# A nanobody on the strands of an Hsp20 protein

The surface this nanobody covers is a run of beta strands and their adjoining loops, where arginines and aspartates lie among small hydrophobic residues. It belongs to an Hsp20/alpha crystallin family protein from unclassified Halobacteriales. Every structure and outcome here comes from a prediction model, and none has been measured in the lab.

The target sequence: MTDGGAEAVDVHEYDDEIRVVADVPGTSRDRIDVRCDGRAVAIRADRDGPPFVARVDLPAYVDDGSGELQFNNGVLEVTFDRDTDPANIGFH

The starting nanobody: QVQLVESGGGLVQAGGSLRLSCAASGSISNALRVGWYRQAPGKQRELVAAITSNGGIDYADSVKGRFTLSRDNAKNTVYLQMNSLKPEDTAVYYCNVEDFEDYWGQGTQVTVSS

Folding the sequences together gives this model.
């Protein structure tokens, strides 16, 4: 088990988007940073005590500029448009 | 993989100034967090200043108004301008980049004499 609580994120794959969901109580939207490079997501949230830090590989390519972040009731949700451009898919 | 090399540390009298530099071997413009930590002997490492991905800068309360963090993305370099230095600022200063991996420099010693 991990020290300081759960660091797992849930990744939900849909036809047009990929959604990353994490339970991050004890923080605020202003303290959350998200980085995406098209295949991976890194999340840091500052809070009292140890920061929340998670890094996850996505199951499909996304448009990393399309990220939309919502944070409600301690739940972080970041949604990315799937990159379905045939040229990008062809890299796989 | 990013390598970080600090420079600019040294011995300075109280009230003096130093500028620390951290050169990165790759782009740091989109990192989650870029900045400086410090550790004095027998103490926990503490944040000094960091630039977040939002472009905001977090300063430790003990350095606000005295230290200024800046970045030159074209040179992949982060600077810490330290003014009005106090003996309490004596520590090893570490450059840190938080991205898809955590990267740390080797550290540079800053010693402030009274």
């Amino acid at each position: 088990m991990t020290d300081g609580g759960a660091e797992a994120v849930d990744v939900h794959e849909y036809d047009d988007e990929i959604r990353v969901v994490a339970d991050v109580p004890g923080t605020s939207r202003d303290r959350i940073d998200v980085r995406c490079d098209g295949r991976a997501v890194a999340i840091r949230a500052d809070r009292d005590g140890p920061p929340f830090v998670a890094r996850v590989d996505l199951p499909a390519y996304v448009d990393d500029g399309s990220g939309e972040l919502q944070f409600n009731n301690g739940v972080l949700e970041v949604t990315f448009d799937r990159d379905t451009d045939p040229a990008n898919i062809g890299f796989h | 993989q990013v390598q970080l090399v600090e420079s600019g540390g040294g011995l300075v009298q109280a009230g003096g100034s130093l500028r620390l530099s951290c050169a990165a071997s790759g782009s740091i413009s989109n990192a989650l967090r870029v900045g400086w930590y410090r550790q004095a002997p027998g103490k926990q490492r503490e944040l000094v200043a960091a630039i977040t991905s939002n472009g905001g800068i977090d300063y430790a309360d003990s350095v606000k108004g005295r230290f200024t963090l800046s970045r030159d993305n074209a040179k992949n370099t982060v600077y810490l301008q330290m003014n009005s230095l106090k003996p309490e600022d004596t520590a090893v200063y570490y450059c840190n980049v938080e991205d898809f991996e955590d990267y740390w420099g080797q550290g540079t010693q800053v010693t402030v004499s009274s």

Residues are numbered sequentially along each chain, with no antibody numbering scheme. Each candidate is made from, and compared with, the best design so far, called the parent sequence.

## Around the target's R35 and R55

The first candidate is E101D, which shortens a CDR3 glutamate that only grazes the target's R55. The mutation is predicted to be harmless but brings no gain, so the parent sequence stays. Aspartate keeps the same charge and the same faint contact.

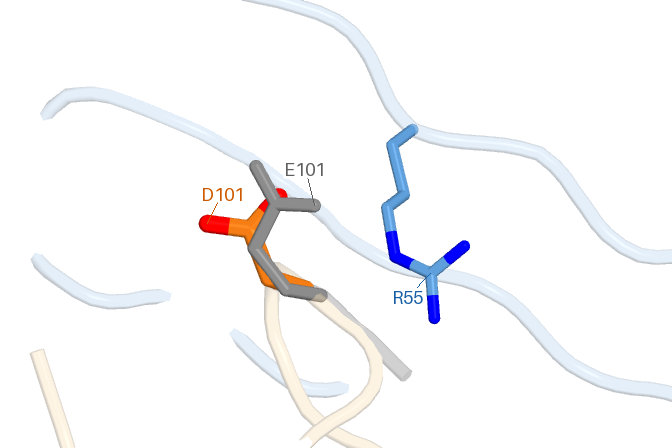
E101D beside R55, with the old side chain in gray, the new one in orange and target residues in blue. Dashes in these pictures mark polar contacts in a single prediction; the description keeps to bonds found in a majority of the models.

N30W changes a CDR1 asparagine that rests against the target's R35 and hydrogen bonds to it through the nanobody backbone. It is predicted to be harmful and is dropped. The model cannot place this nanobody with confidence, perhaps because tryptophan is too bulky for so close an approach.

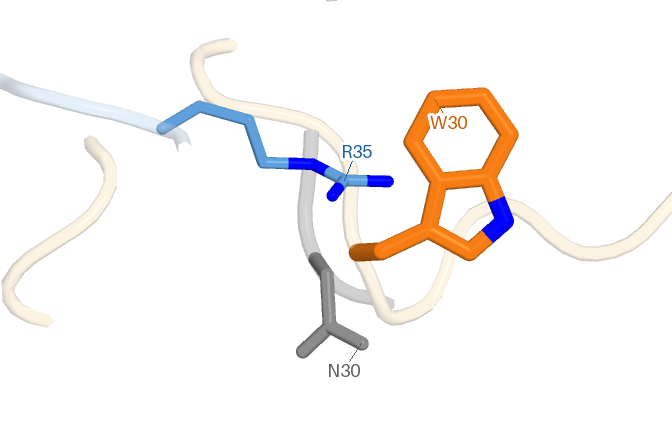
N30W near the target's R35, laid onto the parent's pose.

N30S/D58N revisits that asparagine and also neutralizes CDR2's D58, which sits near the like charge of the target's D46. The pair is predicted to be harmless, with no advantage, and is not kept. S30 preserves both interactions with R35, as expected if the backbone does much of the work, while N58 makes no lasting contact.

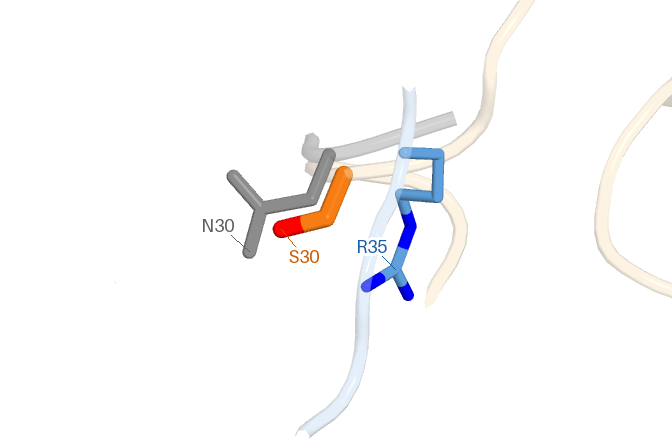
N30S next to the target's R35.

## The face of the strands

In S53G/F100Y, CDR2 loses a serine that hydrogen bonds to the target's D33. The CDR3 phenylalanine, which lies across the target's R35, C36, D37, A40, V41 and A42 and makes a backbone hydrogen bond to R55, gains a hydroxyl. The combination is predicted to be harmful and is discarded. No reliable pose emerges, and either the missing hydroxyl or the added one could be responsible.

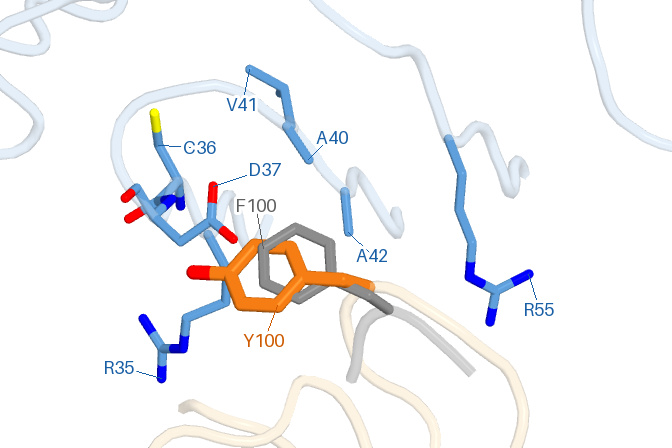
F100Y among the target's R35, C36, D37, A40, V41, A42 and R55.

CDR1's L32 nestles against the target's D33, V34, R35 and A42, and L32W puts a double ring there. The prediction is that this is harmful, so leucine stays. The pose becomes uncertain, which suggests little spare room in this arrangement.

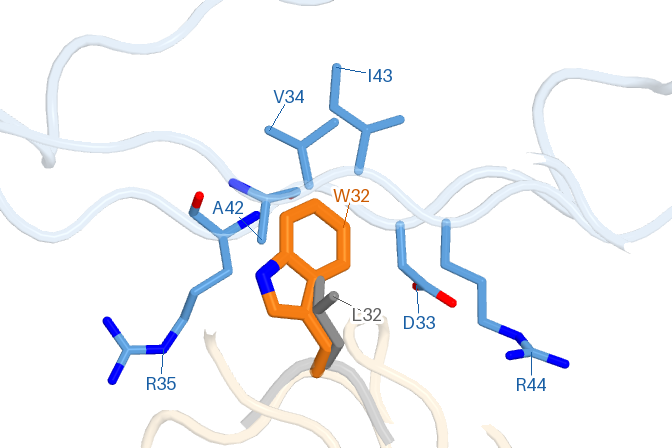
L32W laid onto the parent's pose, by the target's D33 to R35 and A42 to R44.

L32Y tries a smaller aromatic against the same target residues. It too is predicted to be harmful and is set aside. Again the model finds no convincing placement, consistent with a snug site while the nanobody sits this way.

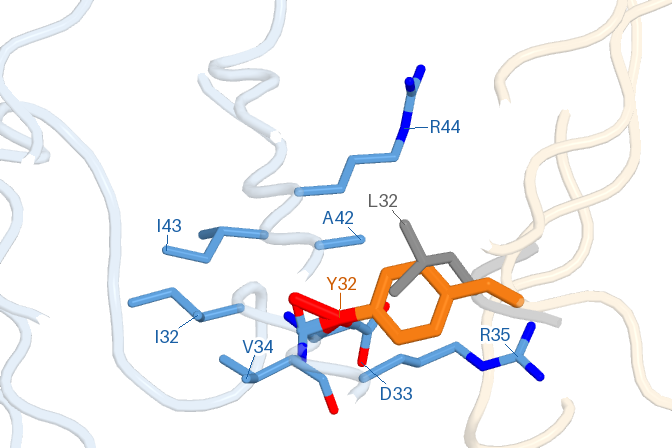
L32Y with the target's I32 to R35 and A42 to R44.

E98M replaces a CDR3 glutamate that leans on the target's R44 and forms a salt bridge with it. This is predicted to be harmful, and the parent sequence is unchanged. The docking is no longer well defined, probably because methionine gives up the salt bridge without offering enough in return.

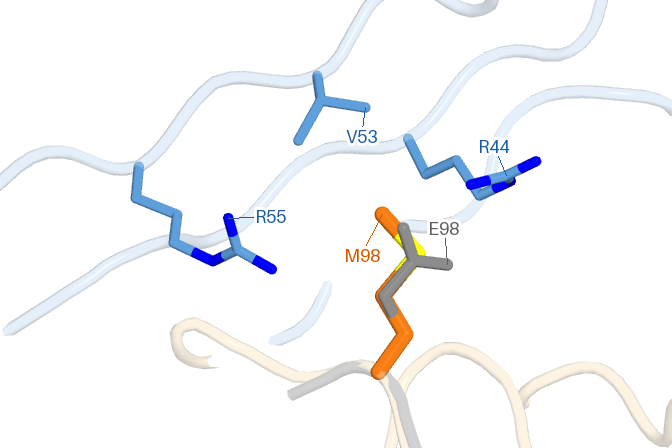
E98M laid onto the parent's pose, near the target's R44, V53 and R55.

E98M/F100V removes that salt bridge along with the ring covering the target's R35 to D37 and A40 to A42. Predicted to be harmful, the pair is rejected. Its pose is also unresolved, but E98M does that alone, so we learn little about valine.

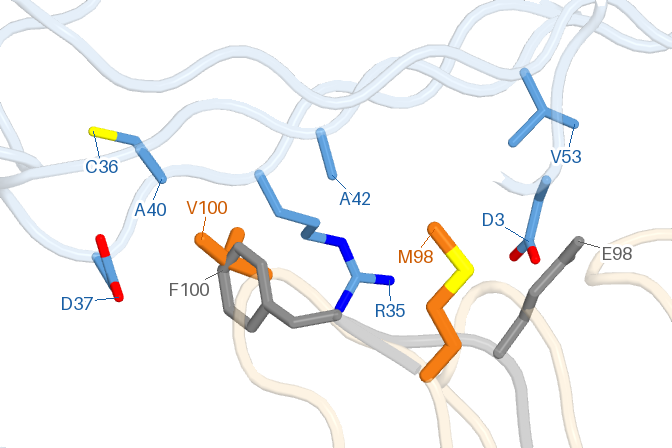
F100V and E98M, with target residues including R35, C36, D37, A40 and A42.

N54S/E98W changes a CDR2 asparagine that hydrogen bonds to the target's D33, together with the glutamate paired with R44. This candidate is predicted to be helpful and becomes the parent sequence. S54 has no stable contact, whereas W98 spreads over the target's D33, V34, A42, I43 and R44.

The pose shifts as well. The nanobody's R33 gains a salt bridge to the target's D33, a hydrogen bond to the backbone of R31 and contact with D46. Its N30 stops resting on the target's R35, and its L32 leaves V34 and A42. A broad ring covering hydrophobic residues and the arginine's stem could plausibly outweigh a salt bridge, though the two mutations share the credit.

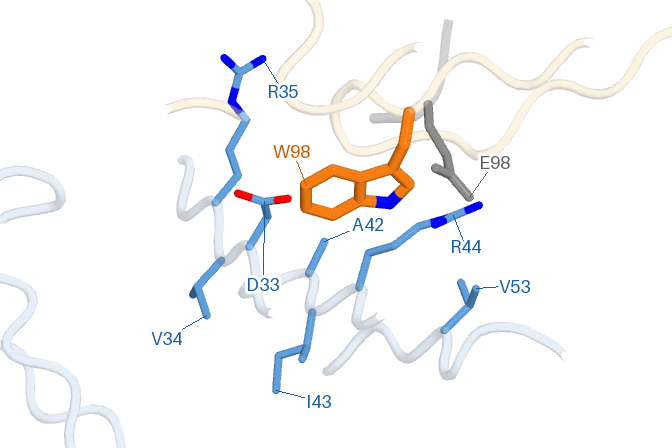
E98W with the target's D33 to R35, A42 to R44 and V53.

## Beside the central patch

In this parent, CDR3's N96 hydrogen bonds to the target's R44, and the next candidate is N96T. It is predicted to be harmless, no better or worse, and is not carried forward. Threonine keeps the bond. Elsewhere, changes seem to cancel: the nanobody's R33 and Y37 lose contacts with the target's R44, while R33 gains some with D30 and R31, and the nanobody's W104 reaches the target's M1.

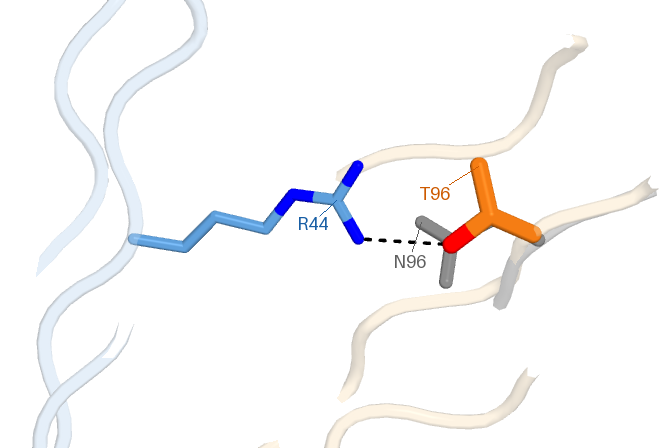
N96T beside the target's R44.

L32Y returns, now replacing a leucine that touches only the target's R35. This time it is predicted to be harmless, though without a gain leucine remains. Tyrosine also rests on R35, and the nanobody's R33 loses its bond to the target's R31 backbone. The shifted pose has probably left more room here, a reminder that a mutation's effect depends on its background.

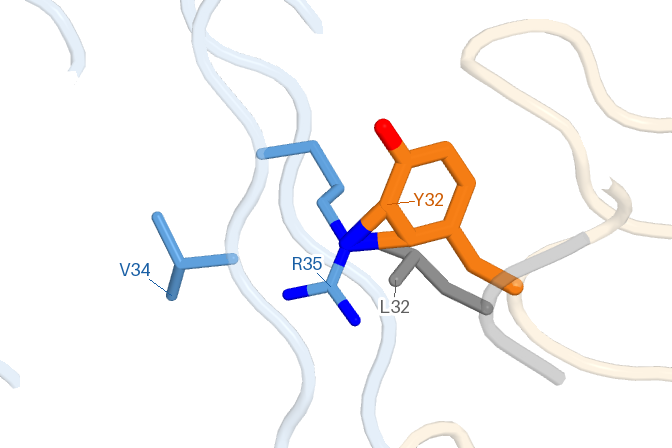
L32Y near the target's V34 and R35.

## CDR2 and the target's charged loops

T52Y enlarges a CDR2 threonine that has no consistent contact with the target. The mutation is predicted to be helpful and joins the parent sequence. Tyrosine reaches the target's R31, D33 and D46 and hydrogen bonds to D46. The nanobody's R33 gives up its recently gained contacts with those residues, and its Q44 meets the target's G49. A ring with a polar tip seems well matched to this charged patch.

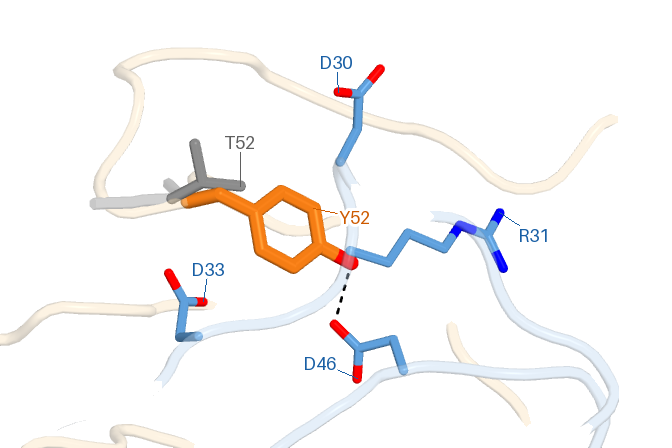
T52Y among the target's D30, R31, D33 and D46.

Y52F keeps the ring that lies against the target's R31, D33 and D46 but removes the hydroxyl bonded to D46. It is predicted to be very harmful, so tyrosine stays. The model loses confidence in the pose. Since only the hydroxyl differs, its hydrogen bond is likely what makes a ring welcome among these charges.

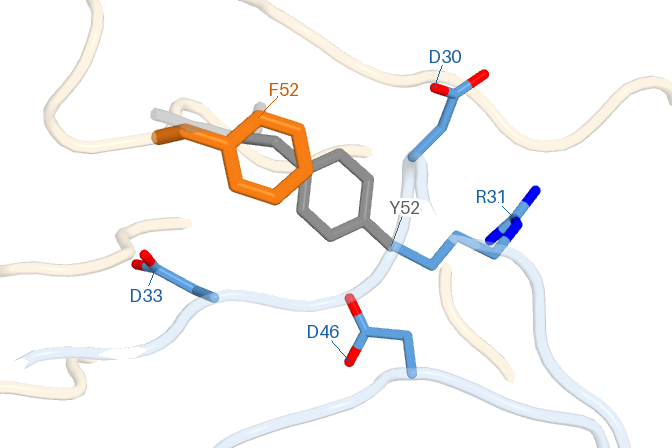
Y52F with the target's D30, R31, D33 and D46.

D58N now comes alone, at an aspartate that in this parent forms a salt bridge with the target's R31. It is predicted to be helpful and is carried forward. N58 only brushes the target's R31 and D46, but the nanobody's Y52 now touches the target's D30, and S54 hydrogen bonds to that residue's backbone. Framework Y37 trades contacts with the target's D46 and P51 for a hydrogen bond to R44.

Removing a negative charge near the target's aspartates may let CDR2 settle closer. That would have to depend on the new pose, since the same mutation gave no gain alongside N30S, and the contacts do not fully explain it.

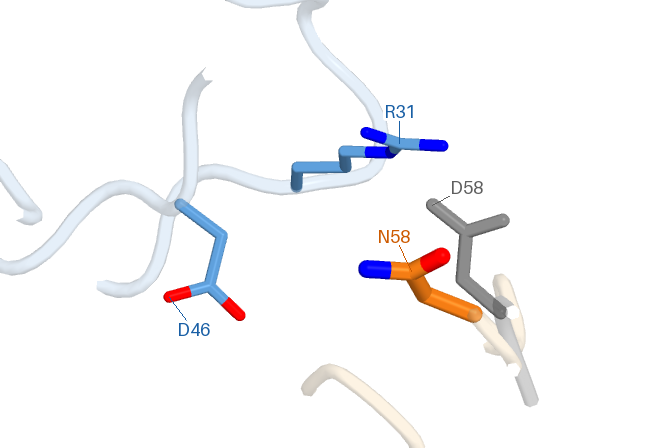
D58N near the target's R31 and D46.

Next door, I57T changes a residue that makes no regular contact with the target. The swap is predicted to be harmless, with no benefit, and is left behind. Threonine stays clear of the target too.

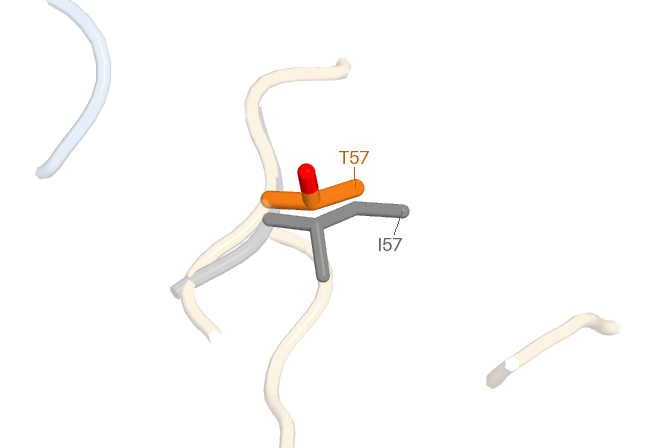
I57T, with no target residue close enough to draw.

## CDR3 on the strands

F100L substitutes a branched side chain for the ring spanning the target's R35 to D37, A40 to A42 and R55. This is predicted to be strongly harmful and is not adopted. Leucine holds on to R35 alone. The nanobody's W98 gains the target's V34 and its D102 forms a salt bridge with R44, but neither appears to make up for the lost flat surface.

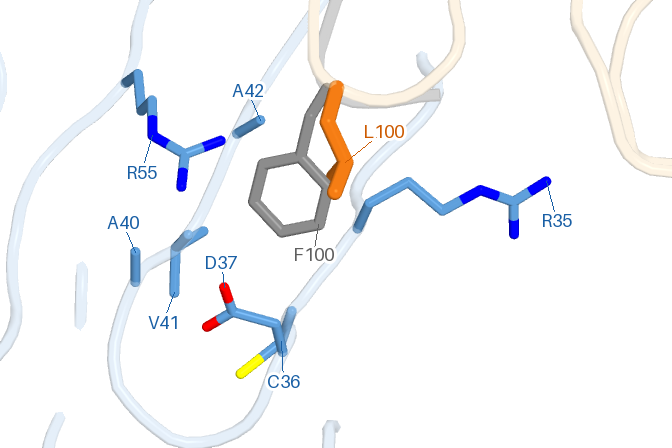
F100L with the target's R35, C36, D37, A40, V41, A42 and R55.

W98M replaces the tryptophan that now covers the target's D33, R35, A42, I43 and R44. The prediction is that it is severely harmful, so tryptophan remains. As with the earlier methionine here, no trustworthy pose results. Hydrophobicity alone seems insufficient, and the ring's breadth and rigidity probably matter.

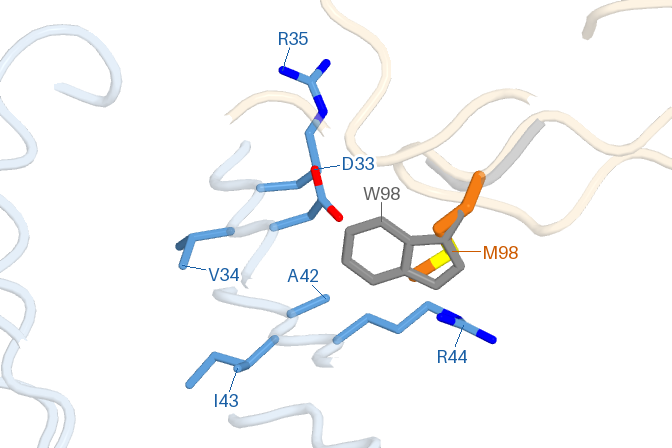
W98M laid onto the parent's pose, by the target's D33 to R35 and A42 to R44.

## The whole interface

The best design carries T52Y/N54S/D58N/E98W. It is predicted to be far better than the start, with a confidently modelled interface.

Its sequence: QVQLVESGGGLVQAGGSLRLSCAASGSISNALRVGWYRQAPGKQRELVAAIYSSGGINYADSVKGRFTLSRDNAKNTVYLQMNSLKPEDTAVYYCNVWDFEDYWGQGTQVTVSS

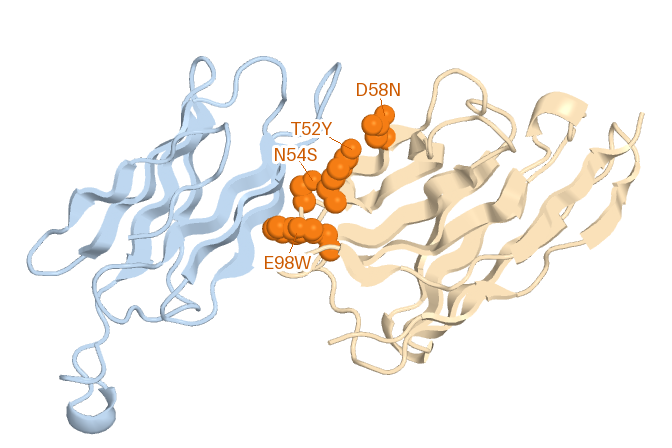
The final complex, with the target in pale blue, the nanobody in pale orange and the mutated side chains as orange spheres.

The predictions favor broad aromatics from CDR3 on the target's strands: W98 over D33, R35 and A42 to R44, and F100 over R35 to D37 and A40 to A42. From CDR2 they favor a tyrosine at 52, whose hydroxyl reaches the target's D46, and a neutral asparagine at 58 in this pose.

Polar partners surround those rings. The nanobody's D99 pairs with the target's R35, R33 with D46, Y37 with R44, S53 with D33 and S54 with the D30 backbone, though their individual contributions are untested. Nanobody positions 57, 96 and 101 accept the modest swaps tried.

The predictions argue against methionine at 98, leucine at 100 and removing the hydroxyl at 52, and against bulky rings at 30 or 32 when CDR1 lies close to the strands.